# An antibody Fv against a bacterial Dabb family protein

The starting design is an antibody Fv whose heavy-chain and light-chain loops sit across a helix, a strand and a nearby loop of a bacterial Dabb family protein. None of these binders has been made or tested, and both the structures and the binding effects are predictions.

Target sequence: MFIHNVYFWLAIGLDNEAIVAFEEGLESLCQSPPVKSGYYGTPADTHRDVVVNNYSYGMVLIFDDKAGQDAYQVGEVHQCFVAQHMSKWERVVVYDIQTQ

Starting design: VH: EVQLQQSGAEVVRSGASVKLSCTASGFPIRYALIHWVKQRPEKGLEWIGWIYGEKVKTYVPKFQGKATMTADTSSNTAYLQLSSLTSEDTAVYYCNADMVEGDVRFDYWGQGTLVTVSA VL: DIVMTQSQKFMSTSVGDRVSITCKASQNVQRLLAWYQQKPGQSPKLMIYSASNRYTGVPDRFTGSGSGTDFTLTISNMQSEDLADYFCQQYNTDPYTFGAGTKLELK

Folding the sequences together gives this model.
């Protein structure tokens, strides 16, 4: 499996309509082919020095393999998401995991 | 290192078309929003639209039919075609790349291309 | 379209002055507002984004403030290299729109 982990830090002061649109965008990514399983959410209520919990949203997308992730990256749903919402985030971090 | 290099100045006849180029070095354009901006003295800056990747585009309504944005990610080059040129199209045209990578915001501008439309 | 109004077209100033340039949006643009500097013969340079964030390499004498519809760019301790045109730009709503600019000139 290939697991694509993305964490977004959104700009301060986005109104509710902008946030709802962003969440709808995340839902569309999670449902888009060739994503096998997708989940998104906000930081859990966990606090230790090792825990990063200052992001706005996290998203986890699971693919059969890297070819699936590559197809997702060039897919129209992903490109529309980035084009529509990139102005809303000030930081983005990605962790890609290839399972053993 | 990182730059956007635009094609040279153009002098073209009214009614003709012109195609401008914007080539990036130091980063892949496929991950940036490429904006096109028109600047005329006294008219200020006008946003034409943006292209992301090769397929996702938005145009300002007044530039629909006037401007066509394309990109070739394999050559790392974005293009702006202007058709049915009139004196109103005489301007400097900028490409701009906008992206966020990690915690860094990148905003790069090409040097601009002067298009002069002759009668 | 969201109209961006810079009511001051020209401002006379002196080296060392504190200068404030204002920008008003016709609708709420939240904090999605940028300030650009442009000198003759050059492309625009991003100075401030997200209303108050300085872009990389911008001196700390440049300060952006405001949200919603009213925004200000403040230059403390004005330097001769700061003489330029300054444009606000909203990027909240398509199409993105620019103010007409404010030109800083020496007294």
């Amino acid at each position: 499996m290939f697991i694509h982990n993305v964490y977004f830090w959104l700009a301060i002061g986005l109104d509710n309509e902008a946030i709802v649109a962003f969440e709808e965008g995340l839902e569309s990514l999670c449902q888009s082919p060739p994503v096998k399983s997708g989940y998104y959410g906000t930081p859990a209520d966990t606090h230790r020095d090792v825990v990063v919990n200052n992001y706005s949203y996290g998203m986890v997308l699971i693919f059969d393999d890297k070819a699936g992730q590559d197809a997702y990256q060039v897919g129209e749903v992903h490109q529309c998401f980035v084009a529509q919402h990139m102005s809303k985030w000030e930081r983005v971090v990605v962790y890609d995991i290839q399972t053993q | 290192e990182v730059q956007l290099q635009q094609s040279g100045a153009e002098v073209v006849r009214s009614g003709a078309s012109v195609k401008l180029s914007c080539t990036a070095s130091g980063f892949p354009i496929r991950y940036a929003l490429i904006h096109w901006v028109k600047q005329r003295p006294e008219k200020g800056l006008e946003w034409i639209g943006w292209i992301y990747g090769e397929k996702v585009k938005t145009y300002v309504p007044k530039f629909q039919g006037k401007a066509t944005m394309t990109a070739d990610t394999s050559s790392n080059t974005a293009y702006l075609q202007l058709s049915s040129l009139t004196s109103e199209d005489t301007a400097v045209y900028y490409c701009n790349a906008d992206m966020v990578e990690g915690d860094v915001r990148f905003d790069y501008w090409g040097q601009g291309t002067l298009v002069t439309v002759s009668a | 379209d969201i109209v961006m109004t810079q009511s001051q077209k020209f401002m006379s100033t002196s080296v060392g002055d504190r200068v404030s340039i204002t920008c008003k949006a016709s609708q709420n643009v939240q904090r999605l507002l940028a300030w650009y500097q442009q000198k003759p013969g050059q492309s625009p340079k991003l100075m401030i984004y997200s209303a108050s964030n300085r872009y990389t390499g911008v001196p700390d004498r440049f300060t952006g403030s405001g949200s919603g519809t009213d925004f200000t760019l403040t230059i403390s301790n004005m330097q001769s290299e700061d003489l330029a045109d300054y444009f606000c730009q909203q990027y909240n709503t398509d199409p993105y729109t620019f103010g007409a600019g404010t030109k800083l000139e020496l007294k």

Numbering runs sequentially along each chain. Heavy-chain Leu33, Trp50, Tyr52, Val56 and Asp98 cover the target's helical stretch from Gln79 to Met86, while heavy-chain Val100, Gly102 and Asp103 follow the target from Trp89 into the strand at Arg91 and Val92. Light-chain Tyr91 rests against target Ser87, light-chain Ser50 and Asn53 hydrogen-bond to target Glu90, and light-chain Gln30 meets the target loop at Leu14 and Asp15.

Each mutant carries one new mutation and is compared with the template, meaning the best design so far.

## Heavy-chain contacts with the strand and helix

Heavy-chain p.Val100Leu leaves predicted affinity about the same. Valine in this CDR-H3 position lies against target Trp89 and Arg91, and the longer leucine also reaches Glu90. The site appears to accept either aliphatic side chain, so the template keeps valine.

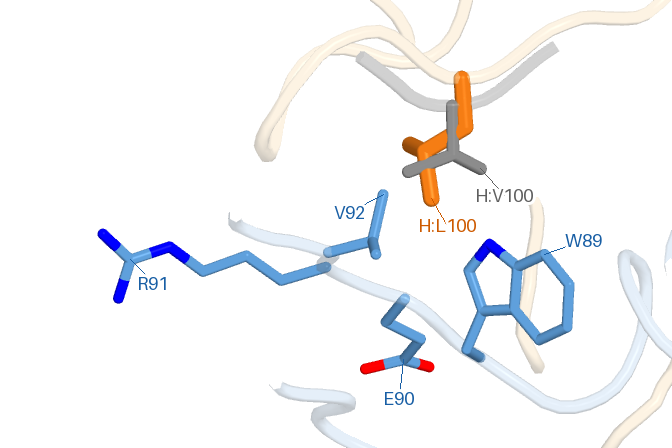
Heavy-chain p.Val100Leu beside target Trp89, Glu90, Arg91 and Val92, with the old side chain in gray, the new one in orange and the target residues in blue. These views use one predicted model apiece and draw its polar contacts as dashes; some don't hold up in repeat predictions, and the text doesn't count them.

With heavy-chain p.Val56Gln, computed binding is again essentially unchanged. The CDR-H2 valine contacts Gln79 and Cys80 on the target helix, and glutamine extends this to Ala83. A longer, polar residue fits here without any clear advantage, and valine stays.

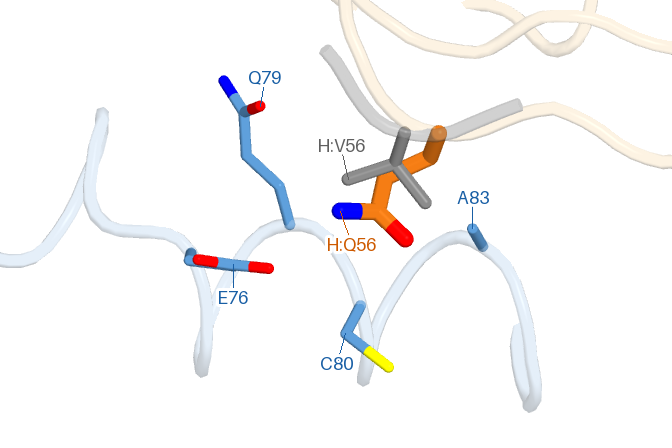
Heavy-chain p.Val56Gln near target Glu76, Gln79, Cys80 and Ala83.

## Light-chain contacts with Ser87 and Ile12

The light-chain p.Tyr91Ser mutant ranks worse. Tyrosine in CDR-L3 presses against target Ser87, whereas the serine mutant cannot be placed on the target reliably. Serine keeps a hydroxyl but gives up the ring, which suggests that the bulk of tyrosine helps fill this part of the interface.

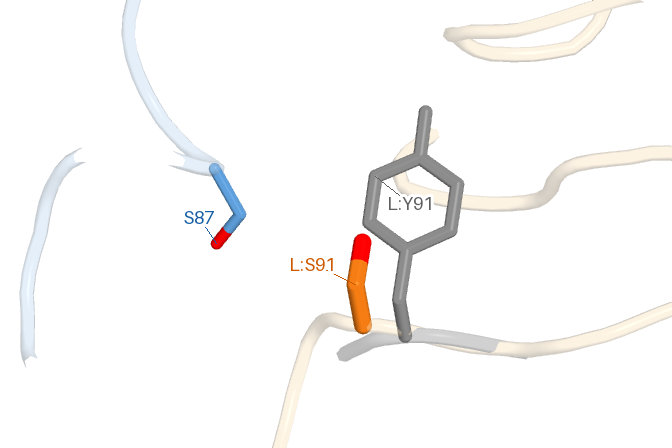
Light-chain p.Tyr91Ser next to target Ser87.

Predicted affinity is much lower for light-chain p.Arg31Tyr. The CDR-L1 arginine only grazes target Ile12, yet tyrosine leaves the model without a dependable binding orientation. So slight a contact does not explain the loss, although arginine's charge or flexibility may matter. The template keeps both Arg31 and Tyr91 in the light chain.

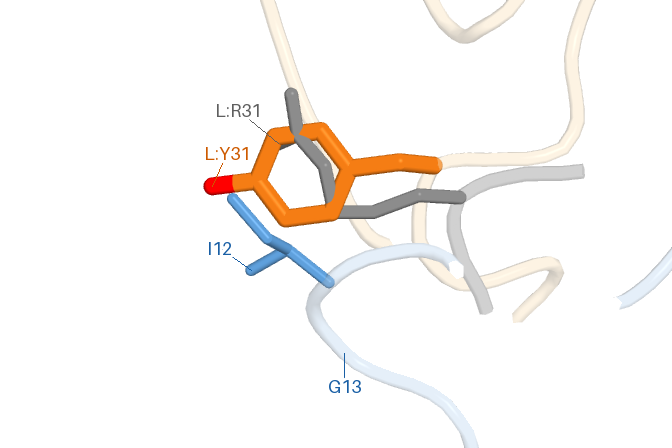
Light-chain p.Arg31Tyr beside target Ile12 and Gly13.

## Around the target helix

Heavy-chain p.Arg30Thr ranks about level with the template. This CDR-H1 arginine brushes target Val74, and threonine makes no lasting contact. The position seems too peripheral for length or charge to count, and the mutation is not adopted.

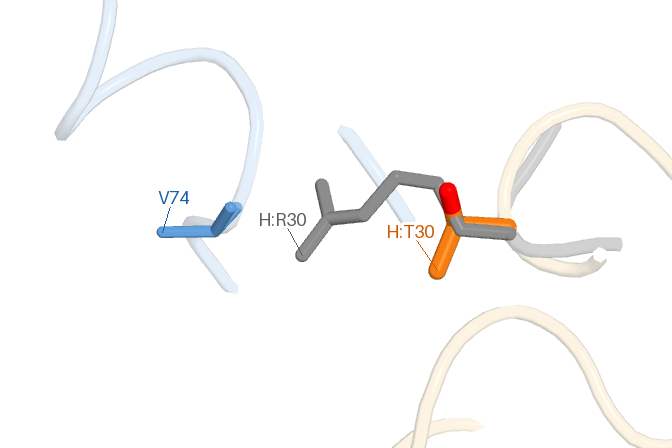
Heavy-chain p.Arg30Thr near target Val74.

Heavy-chain p.Asp98Asn also makes little difference to computed binding. The CDR-H3 aspartate sits against target Met86, which asparagine touches only lightly. Removing the negative charge while keeping a small polar side chain brings no evident benefit, so aspartate remains.

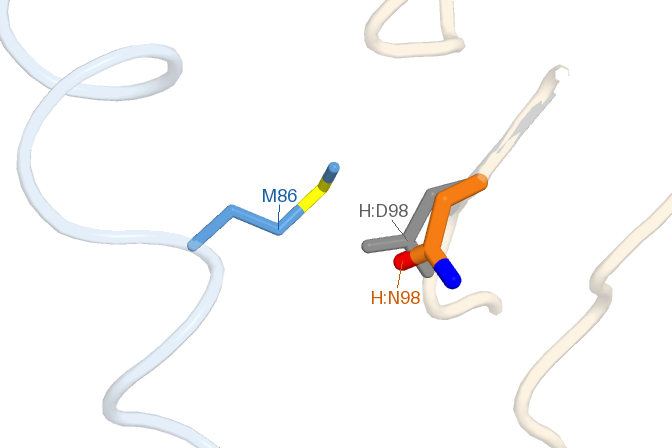
Heavy-chain p.Asp98Asn next to target Met86.

The light-chain p.Leu32Asp mutant is expected to be a much weaker binder and is set aside. Leucine in CDR-L1 makes glancing contacts with target Ala11, Leu14 and Ser87, where the loop approaches the helix end. With aspartate, the arrangement of the complex becomes uncertain. A likely reason is that a short, charged group replaces a hydrophobic one in partly nonpolar surroundings, where shedding water is costly.

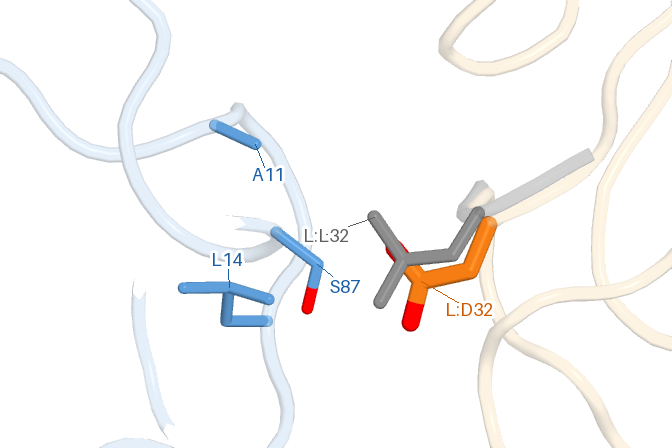
Light-chain p.Leu32Asp, laid onto the template's pose, with target Ala11, Leu14 and Ser87.

## The strand backbone and the CDR-H1 rim

Computed binding goes down with heavy-chain p.Gly102Thr. Glycine in CDR-H3 forms a backbone-to-backbone hydrogen bond with target Val92, and the threonine mutant has no trustworthy docked structure. Glycine allows close approach and backbone angles that a beta-branched residue resists, either of which may be needed here. It stays in the template.

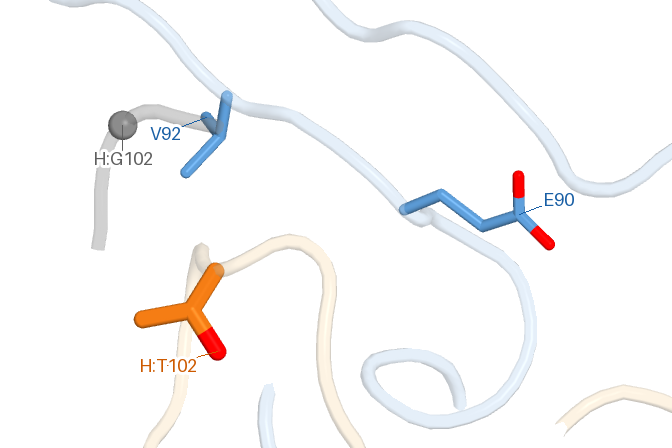
Heavy-chain p.Gly102Thr, laid onto the template's pose, with target Glu90 and Val92.

For heavy-chain p.Tyr31Trp, the ranking hardly moves. Neither ring makes a persistent contact from this CDR-H1 position, so the larger aromatic surface apparently has nothing to cover. The starting design is still the template.

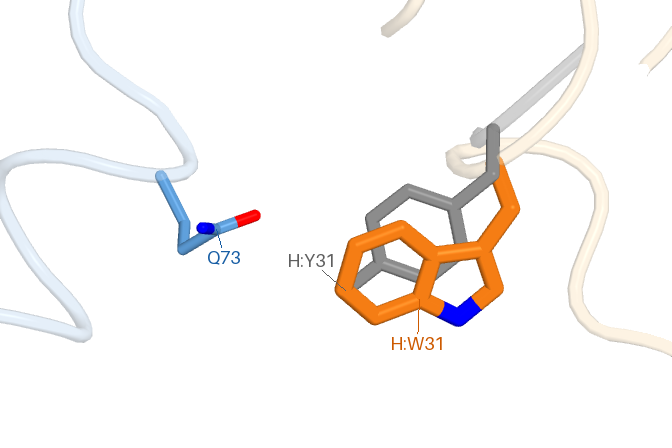
Heavy-chain p.Tyr31Trp near target Gln73.

## The light chain at Glu90 and Asp15

Predicted affinity is higher with light-chain p.Ser50His. Serine in CDR-L2 offers a hydrogen bond to target Glu90. Histidine preserves that bond, adds one to the backbone of Ser87 and lies against Ala11 and Glu90. Its ring combines polar nitrogens with a flat surface, which plausibly suits this mixed patch. This mutant becomes the template.

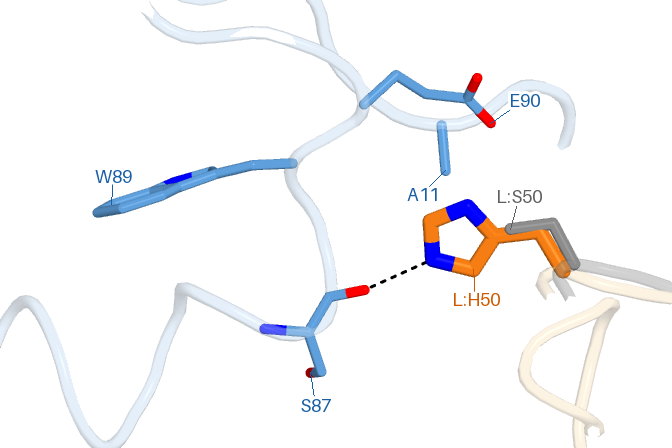
Light-chain p.Ser50His among target Ala11, Ser87, Trp89 and Glu90.

Light-chain p.Gln30Asn ranks better than that template and is carried forward. Both amides contact target Asp15 and hydrogen-bond to its backbone, so the visible gains lie elsewhere. Light-chain Asn28 now bonds to Asp15, and heavy-chain Arg105 bonds to the backbone of target Trp89. Shortening the side chain by one methylene may let the Fv settle differently against the target.

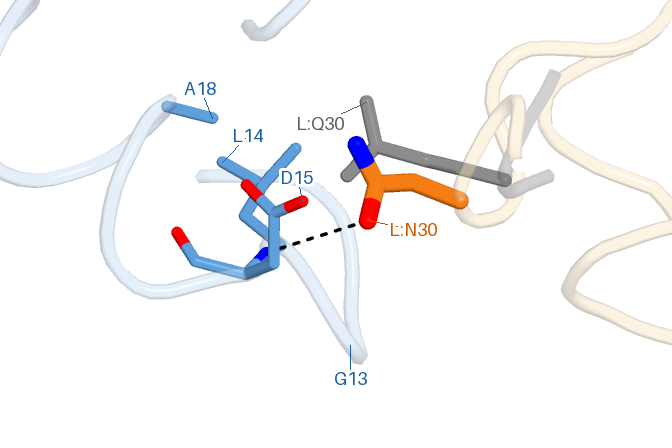
Light-chain p.Gln30Asn beside target Gly13, Leu14, Asp15 and Ala18.

## CDR-H2 along the helix

Computed binding holds about steady with heavy-chain p.Gly53Ala. Glycine and alanine both just skim target Gln79. There seems to be room for a methyl group but little for it to do, and glycine is retained.

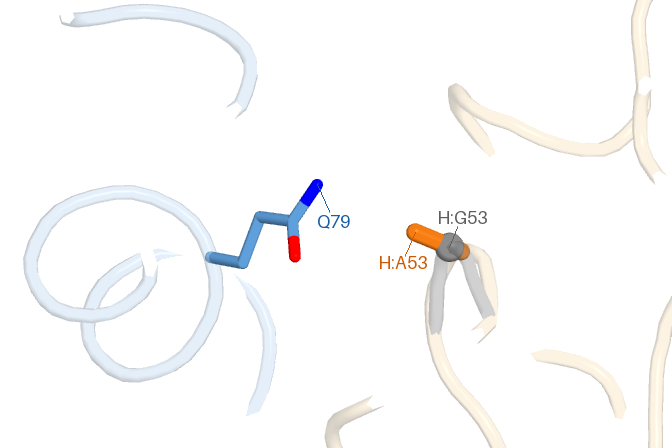
Heavy-chain p.Gly53Ala next to target Gln79.

Heavy-chain p.Tyr52Arg ranks far worse and is dropped. Tyrosine covers target Gln79, Val82 and Ala83, spanning a turn of the helix, while the arginine mutant finds no convincing placement. A broad ring probably matches this uncharged, partly hydrophobic face better than a flexible, charged chain does.

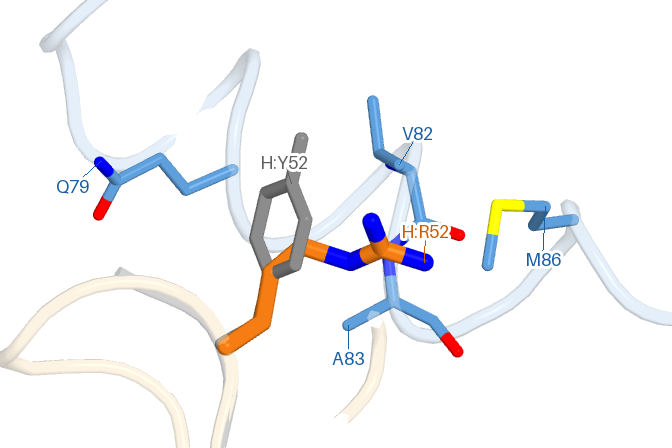
Heavy-chain p.Tyr52Arg, laid onto the template's pose, with target Gln79, Val82, Ala83 and Met86.

## CDR-H3 around Met86

Heavy-chain p.Val100Lys is expected to be a weaker binder. In the current template, valine loosely touches target Met86 and the run from Trp89 to Val92. Lysine lies against Met86 and hydrogen-bonds to the backbones of Met86 and Trp89, but heavy-chain Arg105 loses its own bond to Trp89. The two positive side chains may compete for the same spot, a problem the uncharged leucine would not pose. New hydrogen bonds need not be a net gain, and valine stays.

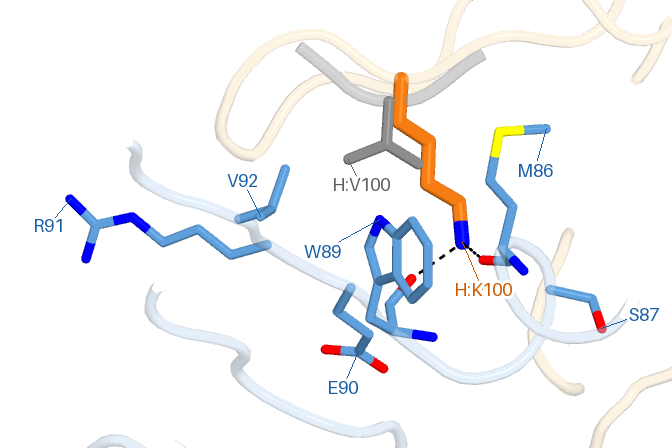
Heavy-chain p.Val100Lys with target Met86, Ser87, Trp89, Glu90, Arg91 and Val92.

With heavy-chain p.Asp98Phe, computed binding goes up, and the mutant becomes the template. Aspartate by now makes only faint contact with target Met86, whereas phenylalanine fits against both Met86 and Ser87. Aromatic rings pair well with methionine, and since asparagine made little difference earlier, the added nonpolar surface is a likelier cause than the loss of charge.

The neighbors adjust too. Heavy-chain Arg105 moves its hydrogen bond from the backbone of target Trp89 to that of Ser87. Light-chain His50 gives up its bond to Ser87 and gains contact with target Lys88, which also forms a hydrogen bond with the backbone of light-chain Asn92.

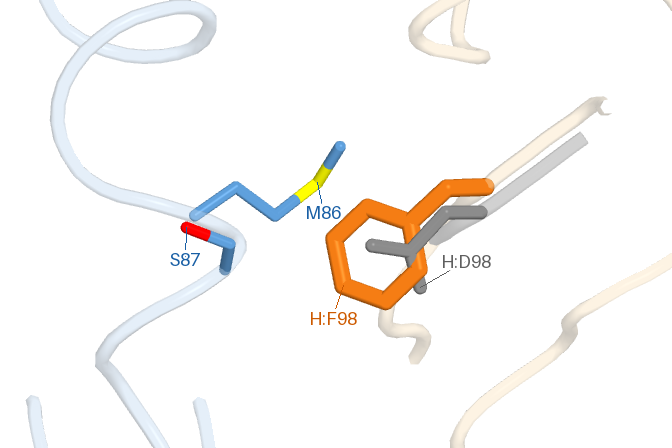
Heavy-chain p.Asp98Phe beside target Met86 and Ser87.

## Contacts with Leu14, Lys88 and Gln79

Light-chain p.Leu32Gly gives lower predicted affinity, so leucine is kept. It now nestles against target Leu14 and Lys88, while glycine holds no stable contact. Light-chain Asn30 trades its bond to the backbone of target Asp15 for another bond to that residue, light-chain Asn28 loses its bond to Asp15, and heavy-chain Arg105 lets go of target Ser87. Together with the aspartate mutant, this suggests that hydrophobic bulk here supports the surrounding contacts.

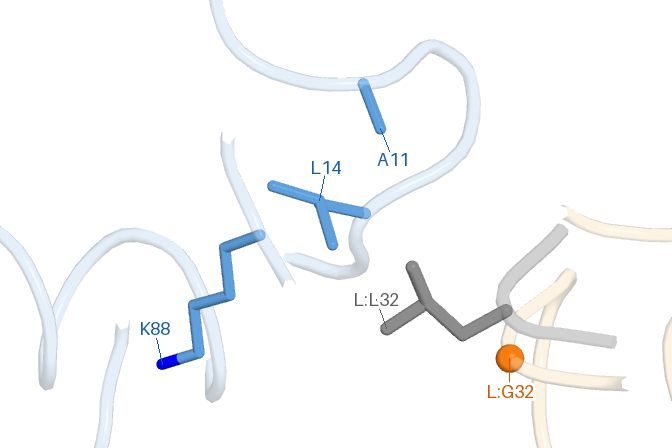
Light-chain p.Leu32Gly near target Ala11, Leu14 and Lys88.

Heavy-chain p.Gly53Ala, tried on this newer template, again ranks about the same. Alanine now meets target Gln79 more fully than glycine does, but the extra contact brings no clear predicted benefit, and the template is unchanged.

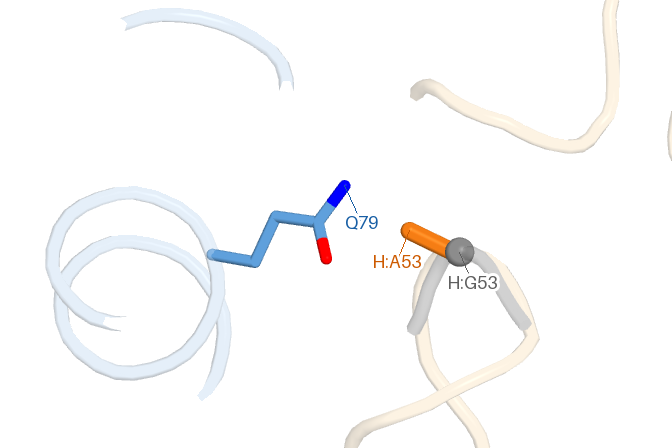
Heavy-chain p.Gly53Ala beside target Gln79.

## What this target wants from a binder

The best design combines light-chain p.Ser50His, light-chain p.Gln30Asn and heavy-chain p.Asp98Phe. It ranks far better than the starting design, and its interface is modelled with confidence.

Final design: VH: EVQLQQSGAEVVRSGASVKLSCTASGFPIRYALIHWVKQRPEKGLEWIGWIYGEKVKTYVPKFQGKATMTADTSSNTAYLQLSSLTSEDTAVYYCNAFMVEGDVRFDYWGQGTLVTVSA VL: DIVMTQSQKFMSTSVGDRVSITCKASQNVNRLLAWYQQKPGQSPKLMIYHASNRYTGVPDRFTGSGSGTDFTLTISNMQSEDLADYFCQQYNTDPYTFGAGTKLELK

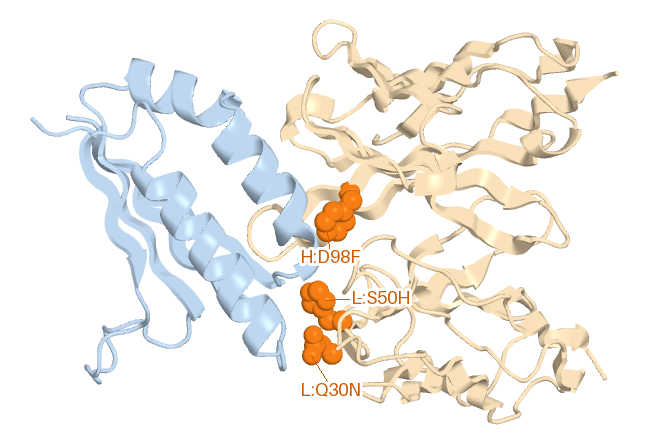
The whole final complex, with the target in pale blue, the binder in pale orange and the side chains that differ from the start as orange spheres.

Along the target helix, the predictions favor aromatic cover: heavy-chain Tyr52 over Gln79, Val82 and Ala83, heavy-chain Phe98 over Met86 and Ser87, and light-chain Tyr91 against Ser87. In the final model, heavy-chain Arg105 and light-chain Tyr96 also hydrogen-bond to target Ser87, though neither was varied.

Around the strand, they favor glycine at heavy-chain 102 for backbone pairing with target Val92, and an uncharged aliphatic residue at heavy-chain 100. Histidine suits light-chain 50, where it ends up against target Ala11, Lys88 and Glu90 and bonded to the backbone of Trp89. At the target loop, they favor the short amide of light-chain Asn30 by Asp15, light-chain Arg31 by Ile12, and hydrophobic light-chain Leu32 between Leu14 and Lys88.

The predictions argue against introducing charge at heavy-chain 52 or 100 or at light-chain 32, shrinking light-chain 32 or 91, and placing threonine at heavy-chain 102 or tyrosine at light-chain 31. Heavy-chain positions 30, 31, 53 and 56 tolerate the substitutions tried, with no clear change in computed binding.